# Fitting a minibinder to an RHS repeat surface

The surface we are looking at is a spread of β-strands and their connecting loops, rich in tyrosine, phenylalanine and leucine, with charged residues scattered around them. It belongs to an RHS repeat domain-containing protein from Pasteurellaceae, and a 93-residue minibinder covers it mainly with its first two helices and neighboring loops.

The target sequence: MAAVIDPQGNKTAYQYRADGLLTVKTNAQGHRFQYHYDPAGRLVGLTNENHAAYRFVYDESDRVIWEKGFDDKLTQYEYDENGQLSKQTEYGISETISPPQPSIRETA

The starting binder: SALALMPLMQIVANLLLKAGQPDSAEKIFNYLLKEDEEISKKDKKKVKKIVKKLVKDVKKAKSKSEIAKELNKAAKKMQKIMGPGFNMNFSFQ

Structure prediction before any mutation:
């Protein structure tokens, strides 16, 4: 755990996994920001102090295929054979379906 | 301070090296920077520009080794702003 204390005594704390990835930031007001990773160590989510979540789903080529913002807006990304973004689709909040889980692939 | 910025750059590096999503990396960085209370408004403006350029250059990169080089360039610029307490080195595994 690491912390920063400003000249007024306000403390911000940082928690890390054993591999060095940030997992929690706690500000001086006690508000927590959480960071979530898949088994490959890719960032898959953030949770802000209001418990809103930002999420990512990846394909096997490490490209984001679904993204959901703190406002729950869901965006789908599609790529062509050359790896270029070919389509971006934004969905209404009330029509949200859980994004598909990509295949679990370990990389080094 | 350096301690406030280094975790944000760790997140950016994660998204660029492990996730390969440069536009999302910039969006998340800007959000986390805006929510940060430790970095001055003046320094936030400078580091925001550095990340914008980083993302532009990463989009041209042809390998994760090249992405790591761009990350290290950005880290050196940030060290000039934040001082010697900011010390990050990125490599592709």
């Amino acid at each position: 755990m690491a912390a920063v204390i400003d000249p007024q005594g306000n403390k911000t704390a940082y928690q890390y996994r054993a591999d060095g990835l940030l997992t929690v930031k706690t500000n001086a007001q006690g508000h927590r920001f959480q960071y979530h990773y898949d088994p490959a160590g890719r960032l898959v989510g953030l949770t802000n102090e209001n418990h809103a979540a930002y999420r990512f789903v990846y394909d096997e080529s490490d490209r984001v295929i679904w993204e959901k913002g703190f406002d729950d807006k869901l965006t789908q990304y599609e790529y062509d054979e050359n790896g270029q973004l070919s389509k971006q689709t934004e969905y209404g909040i009330s029509e949200t379906i859980s994004p598909p889980q990509p295949s679990i692939r370990e990389t080094a | 301070s350096a301690l406030a910025l280094m975790p944000l750059m760790q997140i950016v590096a994660n998204l660029l090296l492990k996730a390969g999503q440069p536009d999302s990396a910039e969006k998340i960085f800007n959000y986390l920077l805006k929510e940060d209370e430790e970095i001055s408004k003046k320094d936030k403006k400078k580091v925001k520009k550095i990340v914008k350029k980083l993302v532009k250059d990463v989009k041209k990169a042809k390998s994760k080794s090249e992405i790591a080089k761009e990350l290290n360039k950005a880290a050196k610029k940030m060290q000039k702003i934040m001082g010697p307490g900011f010390n990050m080195n990125f490599s592709f595994q």

Every structure and binding outcome here is computed, and none has been checked by experiment. Each variant is made from the best design so far, which we call the reference, and is compared with it. Mutations are always in the binder.

## 1. E37→D

With E37→D, computed binding holds steady. This loop residue only grazes the target's N27 and Q29, and the shorter acid does likewise while also brushing the target's D6. The starting design remains the reference.

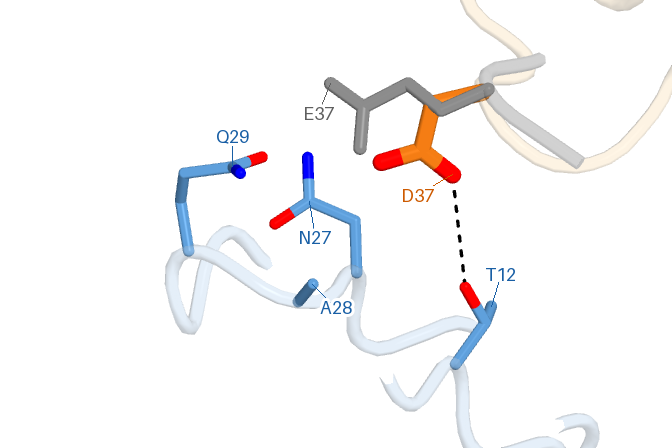
E37→D near target T12, N27 and Q29, with the old side chain gray, the new one orange and target residues blue. These views use one predicted model apiece and draw its polar contacts as dashes; a bond that most other predictions lack is treated as absent in the text.

## 2. S24→K

S24→K, in helix 2, makes no real difference to predicted binding. Serine lies against the target's F56 and hydrogen-bonds to E67. Lysine keeps the F56 contact, forms a salt bridge with E67 and hydrogen-bonds to target Y77. Meanwhile, the binder's I11 and L32 lose hydrophobic contacts, which may cancel the gain. We keep serine.

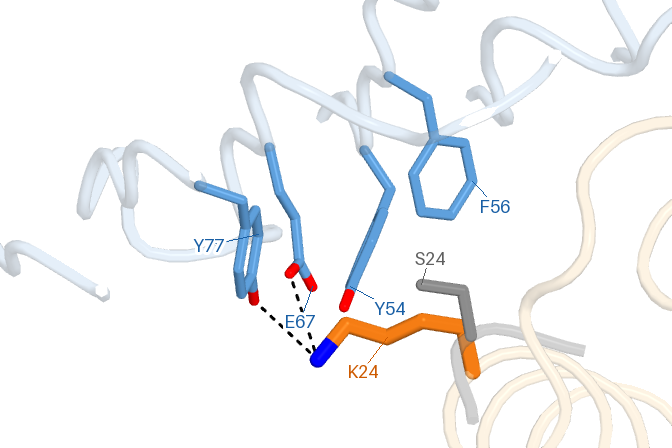
S24→K with target F56, E67 and Y77.

## 3. P7→N

P7→N sends computed binding sharply up. In helix 1, proline rests on the target's Y14 and L22. Asparagine preserves that packing and adds both packing and a hydrogen bond with target Y16, while the binder's L3 gains contact with target Y14. A small amide plausibly suits these tyrosines because it can meet a ring and still offer a polar partner. Removing proline may also ease the helix. This becomes the reference.

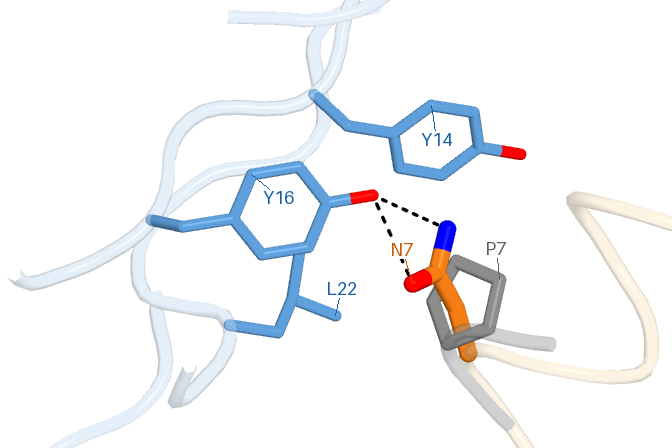
P7→N with target Y14, Y16 and L22.

## 4. S1→Y

Computed binding drops steeply with S1→Y. Either residue at the binder's tip makes only glancing contact with target V4, and binder K27 even gains a hydrogen bond to target Y54. The contacts do not explain the loss. Serine stays.

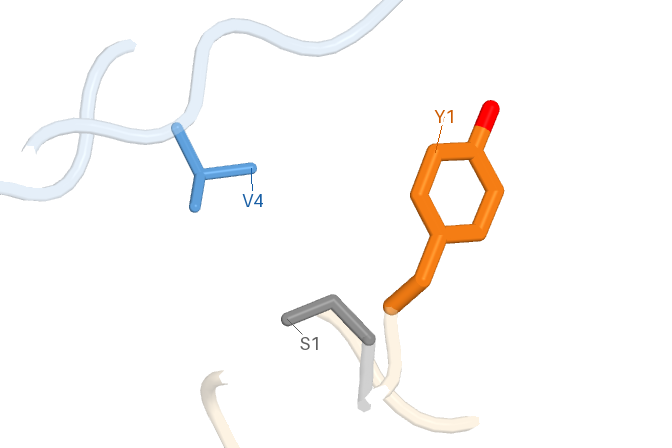
S1→Y beside target V4.

## 5. A19→V and I28→L

Together, A19→V and I28→L leave predicted binding about level. In the loop after helix 1, valine touches the target's Y58 as alanine does. In helix 2, leucine retains isoleucine's contacts with target L46 and Y54 but loses F56. These hydrophobic swaps seem tolerated as a pair, and neither is carried forward.

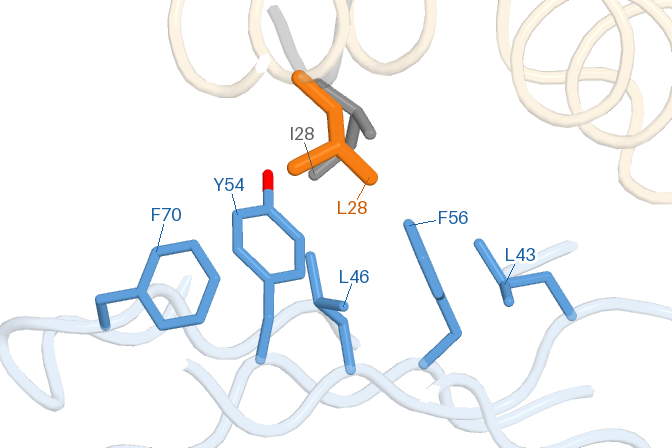
I28→L among target L43, L46, Y54, F56 and F70.

## 6. N14→K

N14→K is predicted to impair binding. From helix 1, asparagine hydrogen-bonds to the target backbone at G41 and L43 and leans on R42. Lysine keeps the G41 bond but gives up L43, reaching toward target L21 and Y37 instead. An amide can both donate and accept hydrogen bonds, whereas lysine only donates, which probably makes asparagine the better match for this exposed backbone. N14 stays.

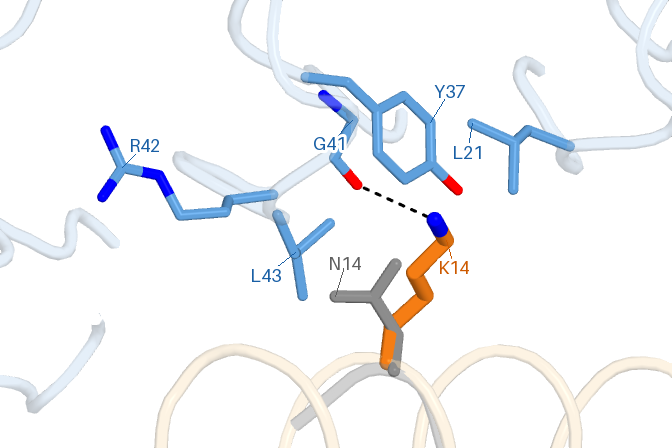
N14→K with target L21, Y37, G41, R42 and L43.

## 7. I28→E

For I28→E, computed binding goes far down. Isoleucine nestles among the target's L46, Y54 and F56, but the glutamate variant cannot be placed reliably on the target, so we have no new contacts to read. The likely problem is burying a charge in a greasy patch, which also fits leucine being tolerated here. We keep isoleucine.

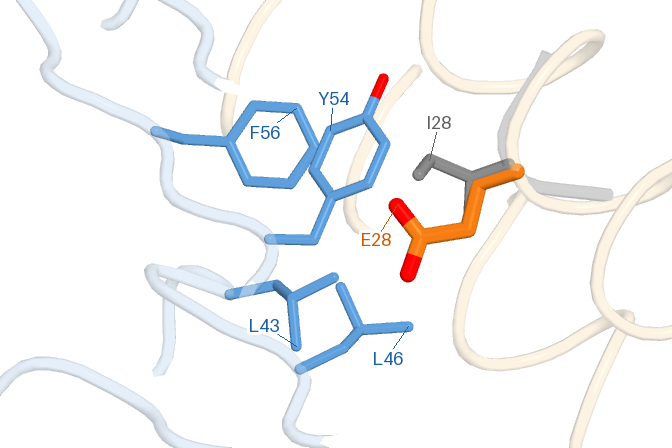
I28→E, overlaid on the earlier design's pose, with target L43, L46, Y54 and F56.

## 8. Q10→R and K27→E

Combining Q10→R with K27→E lowers computed binding. In helix 1, glutamine hydrogen-bonds to the target backbone at G20 and L22 and touches L21, while arginine finds no lasting partner. In helix 2, lysine's salt bridge with target E67 gives way to neighboring negative charges, although the new glutamate contacts and hydrogen-bonds to target Y54. Either mutation could be responsible, and both are dropped.

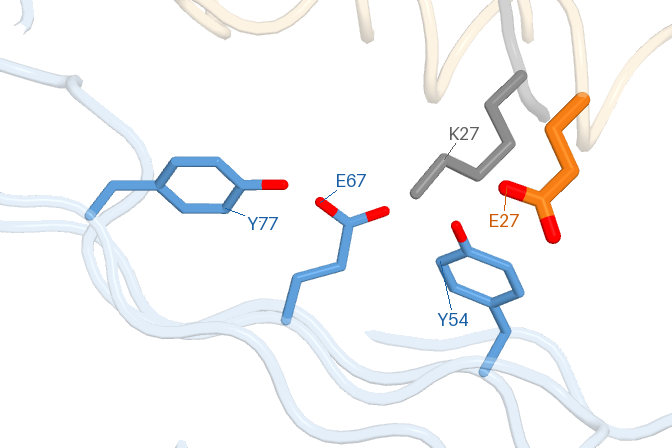
K27→E with target Y54, E67 and Y77.

## 9. K18→E

K18→E weakens predicted binding. Lysine, in the loop after helix 1, lies along the target's G41 and R42, and glutamate keeps only R42. We might expect an acid to suit an arginine neighbor, but no salt bridge appears. The shorter side chain may simply cover this target loop less well. The reference is unchanged.

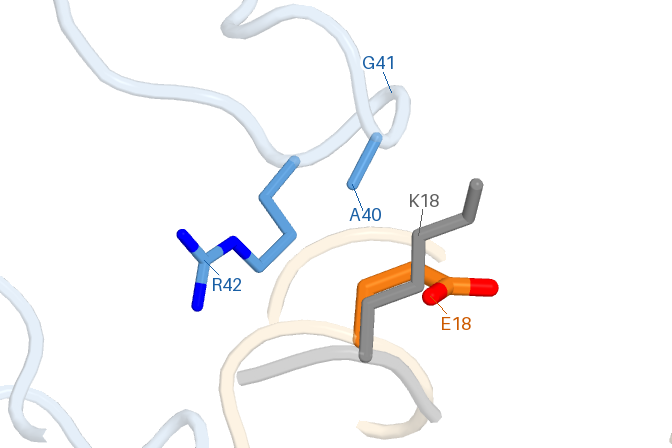
K18→E with target A40, G41 and R42.

## 10. K18→R

Computed binding goes up with K18→R. Arginine stays against the target's R42 and trades the G41 contact for a hydrogen bond to the A40 backbone. Nearby, binder A19 gains a backbone-to-backbone hydrogen bond with target V64, and binder N14 and Q21 add packing against target L43 and Y77, respectively. The whole loop may be sitting better. This is our new reference.

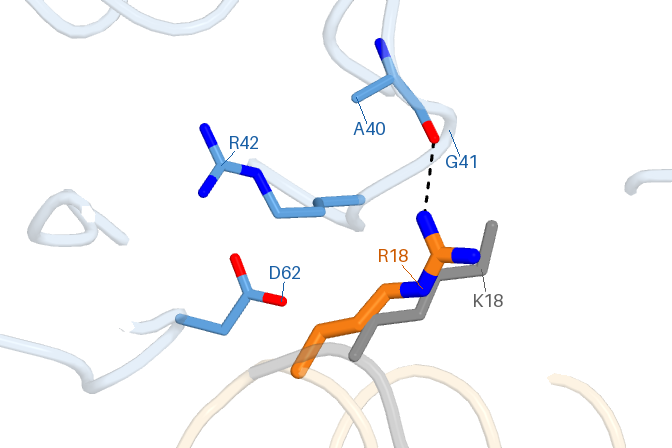
K18→R with target A40, G41, R42 and D62.

## 11. Y31→M

Y31→M, in helix 2, brings computed binding down. Both side chains meet the target's F70, so the contacts offer no clear explanation. Tyrosine's rigid ring may fit better, or its hydroxyl may matter, since it hydrogen-bonds to target N48 in the starting model. Tyrosine stays.

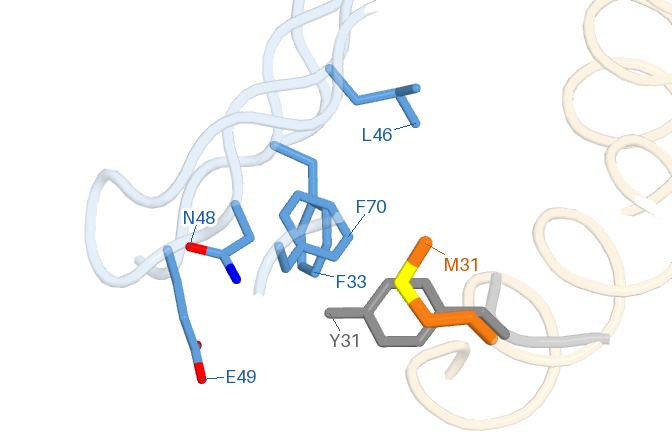
Y31→M with target F33, N48 and F70.

## 12. S1→A and E38→R

The pair S1→A and E38→R is predicted to impair binding severely. Alanine loses serine's faint contact with target V4. In the loop after helix 2, glutamate touches target V4 and T12 and hydrogen-bonds to T12 and Y14. Arginine keeps the T12 bond, loses Y14, and gains a salt bridge with target D6 and a hydrogen bond to the N10 backbone. Those attractive additions do not rescue the variant. Position 1 has already proved sensitive, so we cannot pin this on arginine. Neither mutation is kept.

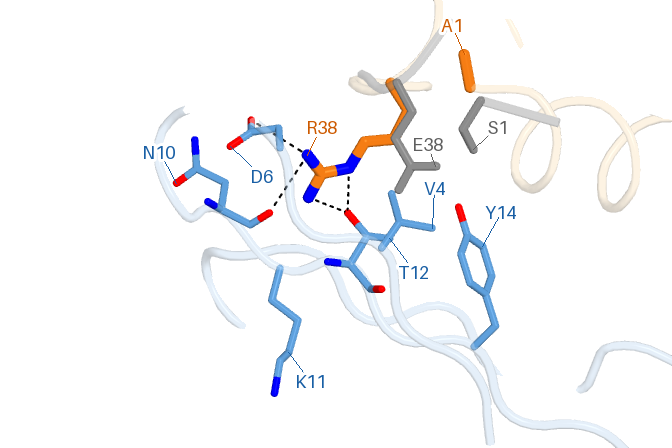
E38→R and S1→A with target V4, D6, T12 and Y14.

## 13. E26→K

Predicted binding is essentially unmoved by E26→K. Neither residue at this helix 2 position holds a contact with the target, which probably explains why reversing the charge matters so little. The reference stands.

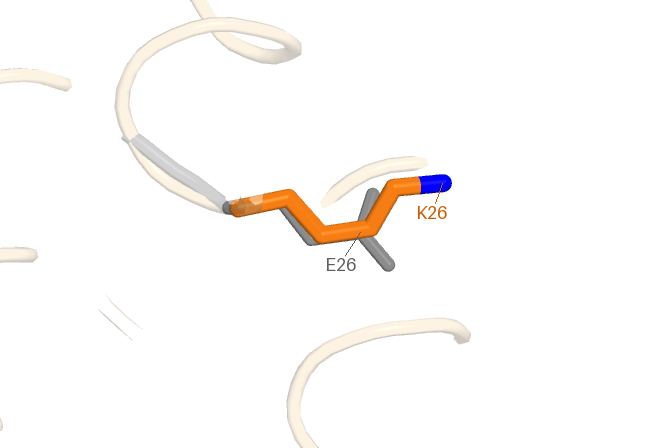
E26→K, with no target residue close enough to be drawn.

## 14. R18→H and Y31→F

With R18→H and Y31→F, computed binding falls. Histidine loses arginine's hydrogen bond to the target's A40 backbone, remains against R42 and hydrogen-bonds to D62. Phenylalanine still meets target F70 but lacks tyrosine's hydroxyl. Binder K27 also loses its hold on target Y54. This variant cannot separate the two mutations, and we keep neither.

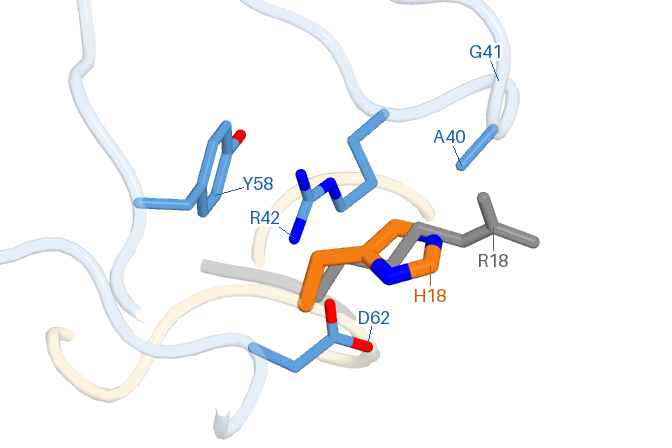
R18→H with target A40, R42 and D62.

## 15. A19→G and E26→K

A19→G with E26→K is predicted to improve binding. Glycine gives up alanine's contact with target Y58 but retains the backbone hydrogen bond to V64, and K26 still has no steady target partner. Because E26→K alone changed little on this same reference, glycine is the likelier contributor. Its flexibility may help the loop settle, though the contacts themselves show no gain. Both mutations enter the reference.

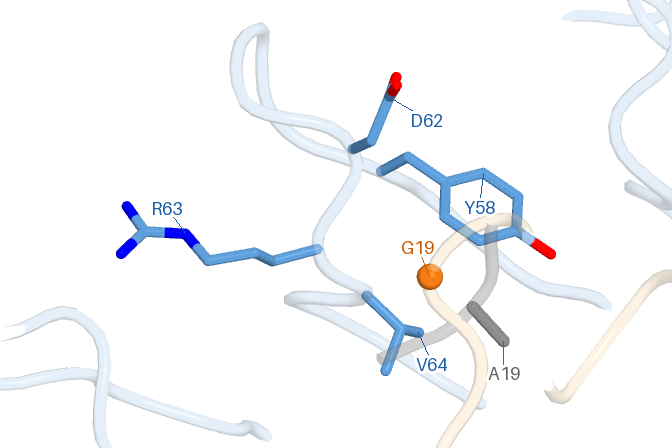
A19→G with target Y58, R63 and V64.

## 16. E38→W

E38→W gives about the same computed binding. Glutamate touches the target's T12 and hydrogen-bonds to Y14. Tryptophan spreads across target V4, I5, D6, N10, K11 and T12, hydrogen-bonding to T12 instead. However, binder N7 loses contact with target L22, and binder D36 loses its salt bridge with target K25. The broader footprint may be paid for by these losses. Glutamate stays.

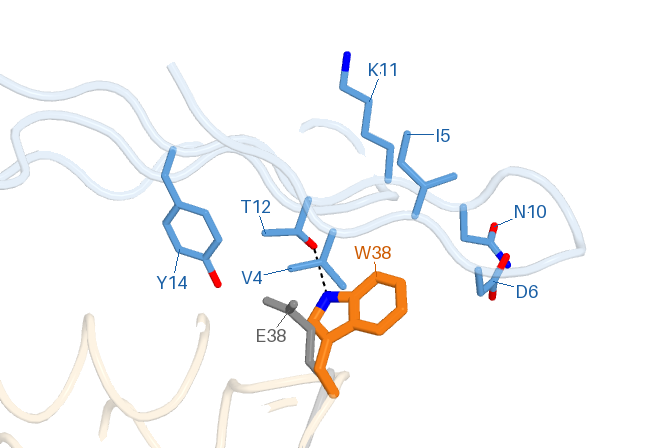
E38→W with target V4, D6, T12 and Y14.

## 17. R18→H

On its own, R18→H leaves predicted binding much as it is. Histidine stays against target R42, losing the A40 backbone bond but also relieving the closeness of two positive charges. Binder K64 gains a salt bridge with target D62. So the A40 bond looks dispensable here. This also casts suspicion on Y31→F in variant 14, although the reference has changed since then. We keep arginine.

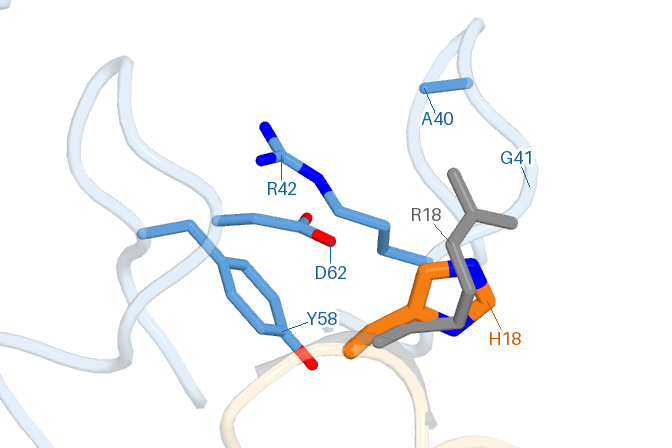
R18→H with target A40, G41, R42 and D62.

## 18. G19→D and E37→N

G19→D and E37→N together drive computed binding sharply down. Aspartate touches the target's R63, but the backbone hydrogen bond to V64 disappears. Asparagine, like the glutamate before it, only skims target N27 and Q29. Disruption at position 19, close to the target's acidic D62, is the more plausible cause, though neither mutation is tested alone. Both are discarded.

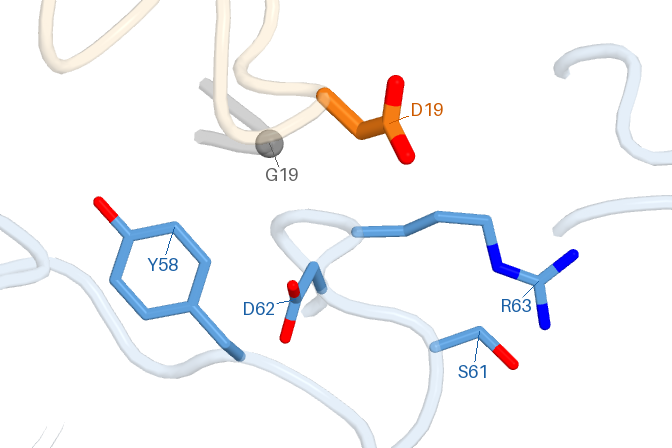
G19→D with target Y58, D62 and R63.

## What this target wants

The best design overall is variant 15, carrying P7→N, K18→R, A19→G and E26→K. Its modelled interface is confident, and its predicted binding is far better than at the start.

Its sequence: SALALMNLMQIVANLLLRGGQPDSAKKIFNYLLKEDEEISKKDKKKVKKIVKKLVKDVKKAKSKSEIAKELNKAAKKMQKIMGPGFNMNFSFQ

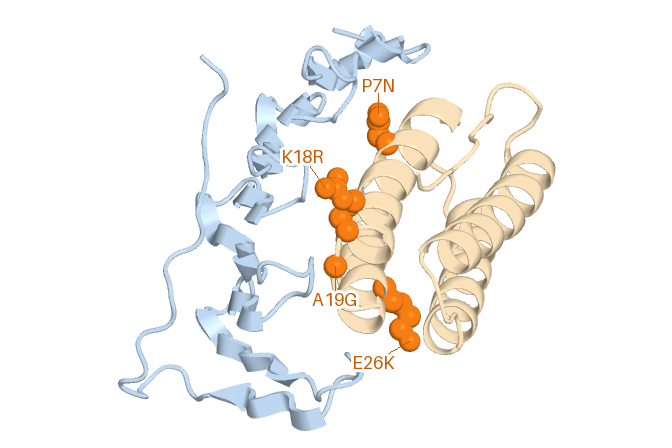
The final complex, with the target pale blue, the binder pale orange and side chains that differ from the start as orange spheres.

The predictions favor a hydrophobic center bordered by well-placed polar groups. In the center, binder I11 meets target Y35, and binder L15 meets target L43 and F56, though neither position is varied. Position 28 favors isoleucine or leucine against the target's aromatic patch, and position 31 favors tyrosine beside target F70 and N48.

Along helix 1, the models prefer amides: binder N7 for the target's Y14 and Y16, and binder N14 for the backbone at target G41 and L43, with binder Q10 in a similar backbone-binding role. In the following loop, they favor arginine or histidine at 18 and, most likely, glycine at 19, whose backbone pairs with target V64.

The computed results argue against acids at binder positions 18 and 28, lysine at 14, methionine at 31 and tyrosine at 1. Paired mutations suggest caution with acids at 19 and 27 too. Extra contacts from positions 24 and 38 bring no predicted gain, so judge each new interaction together with what the rest of the interface gives up.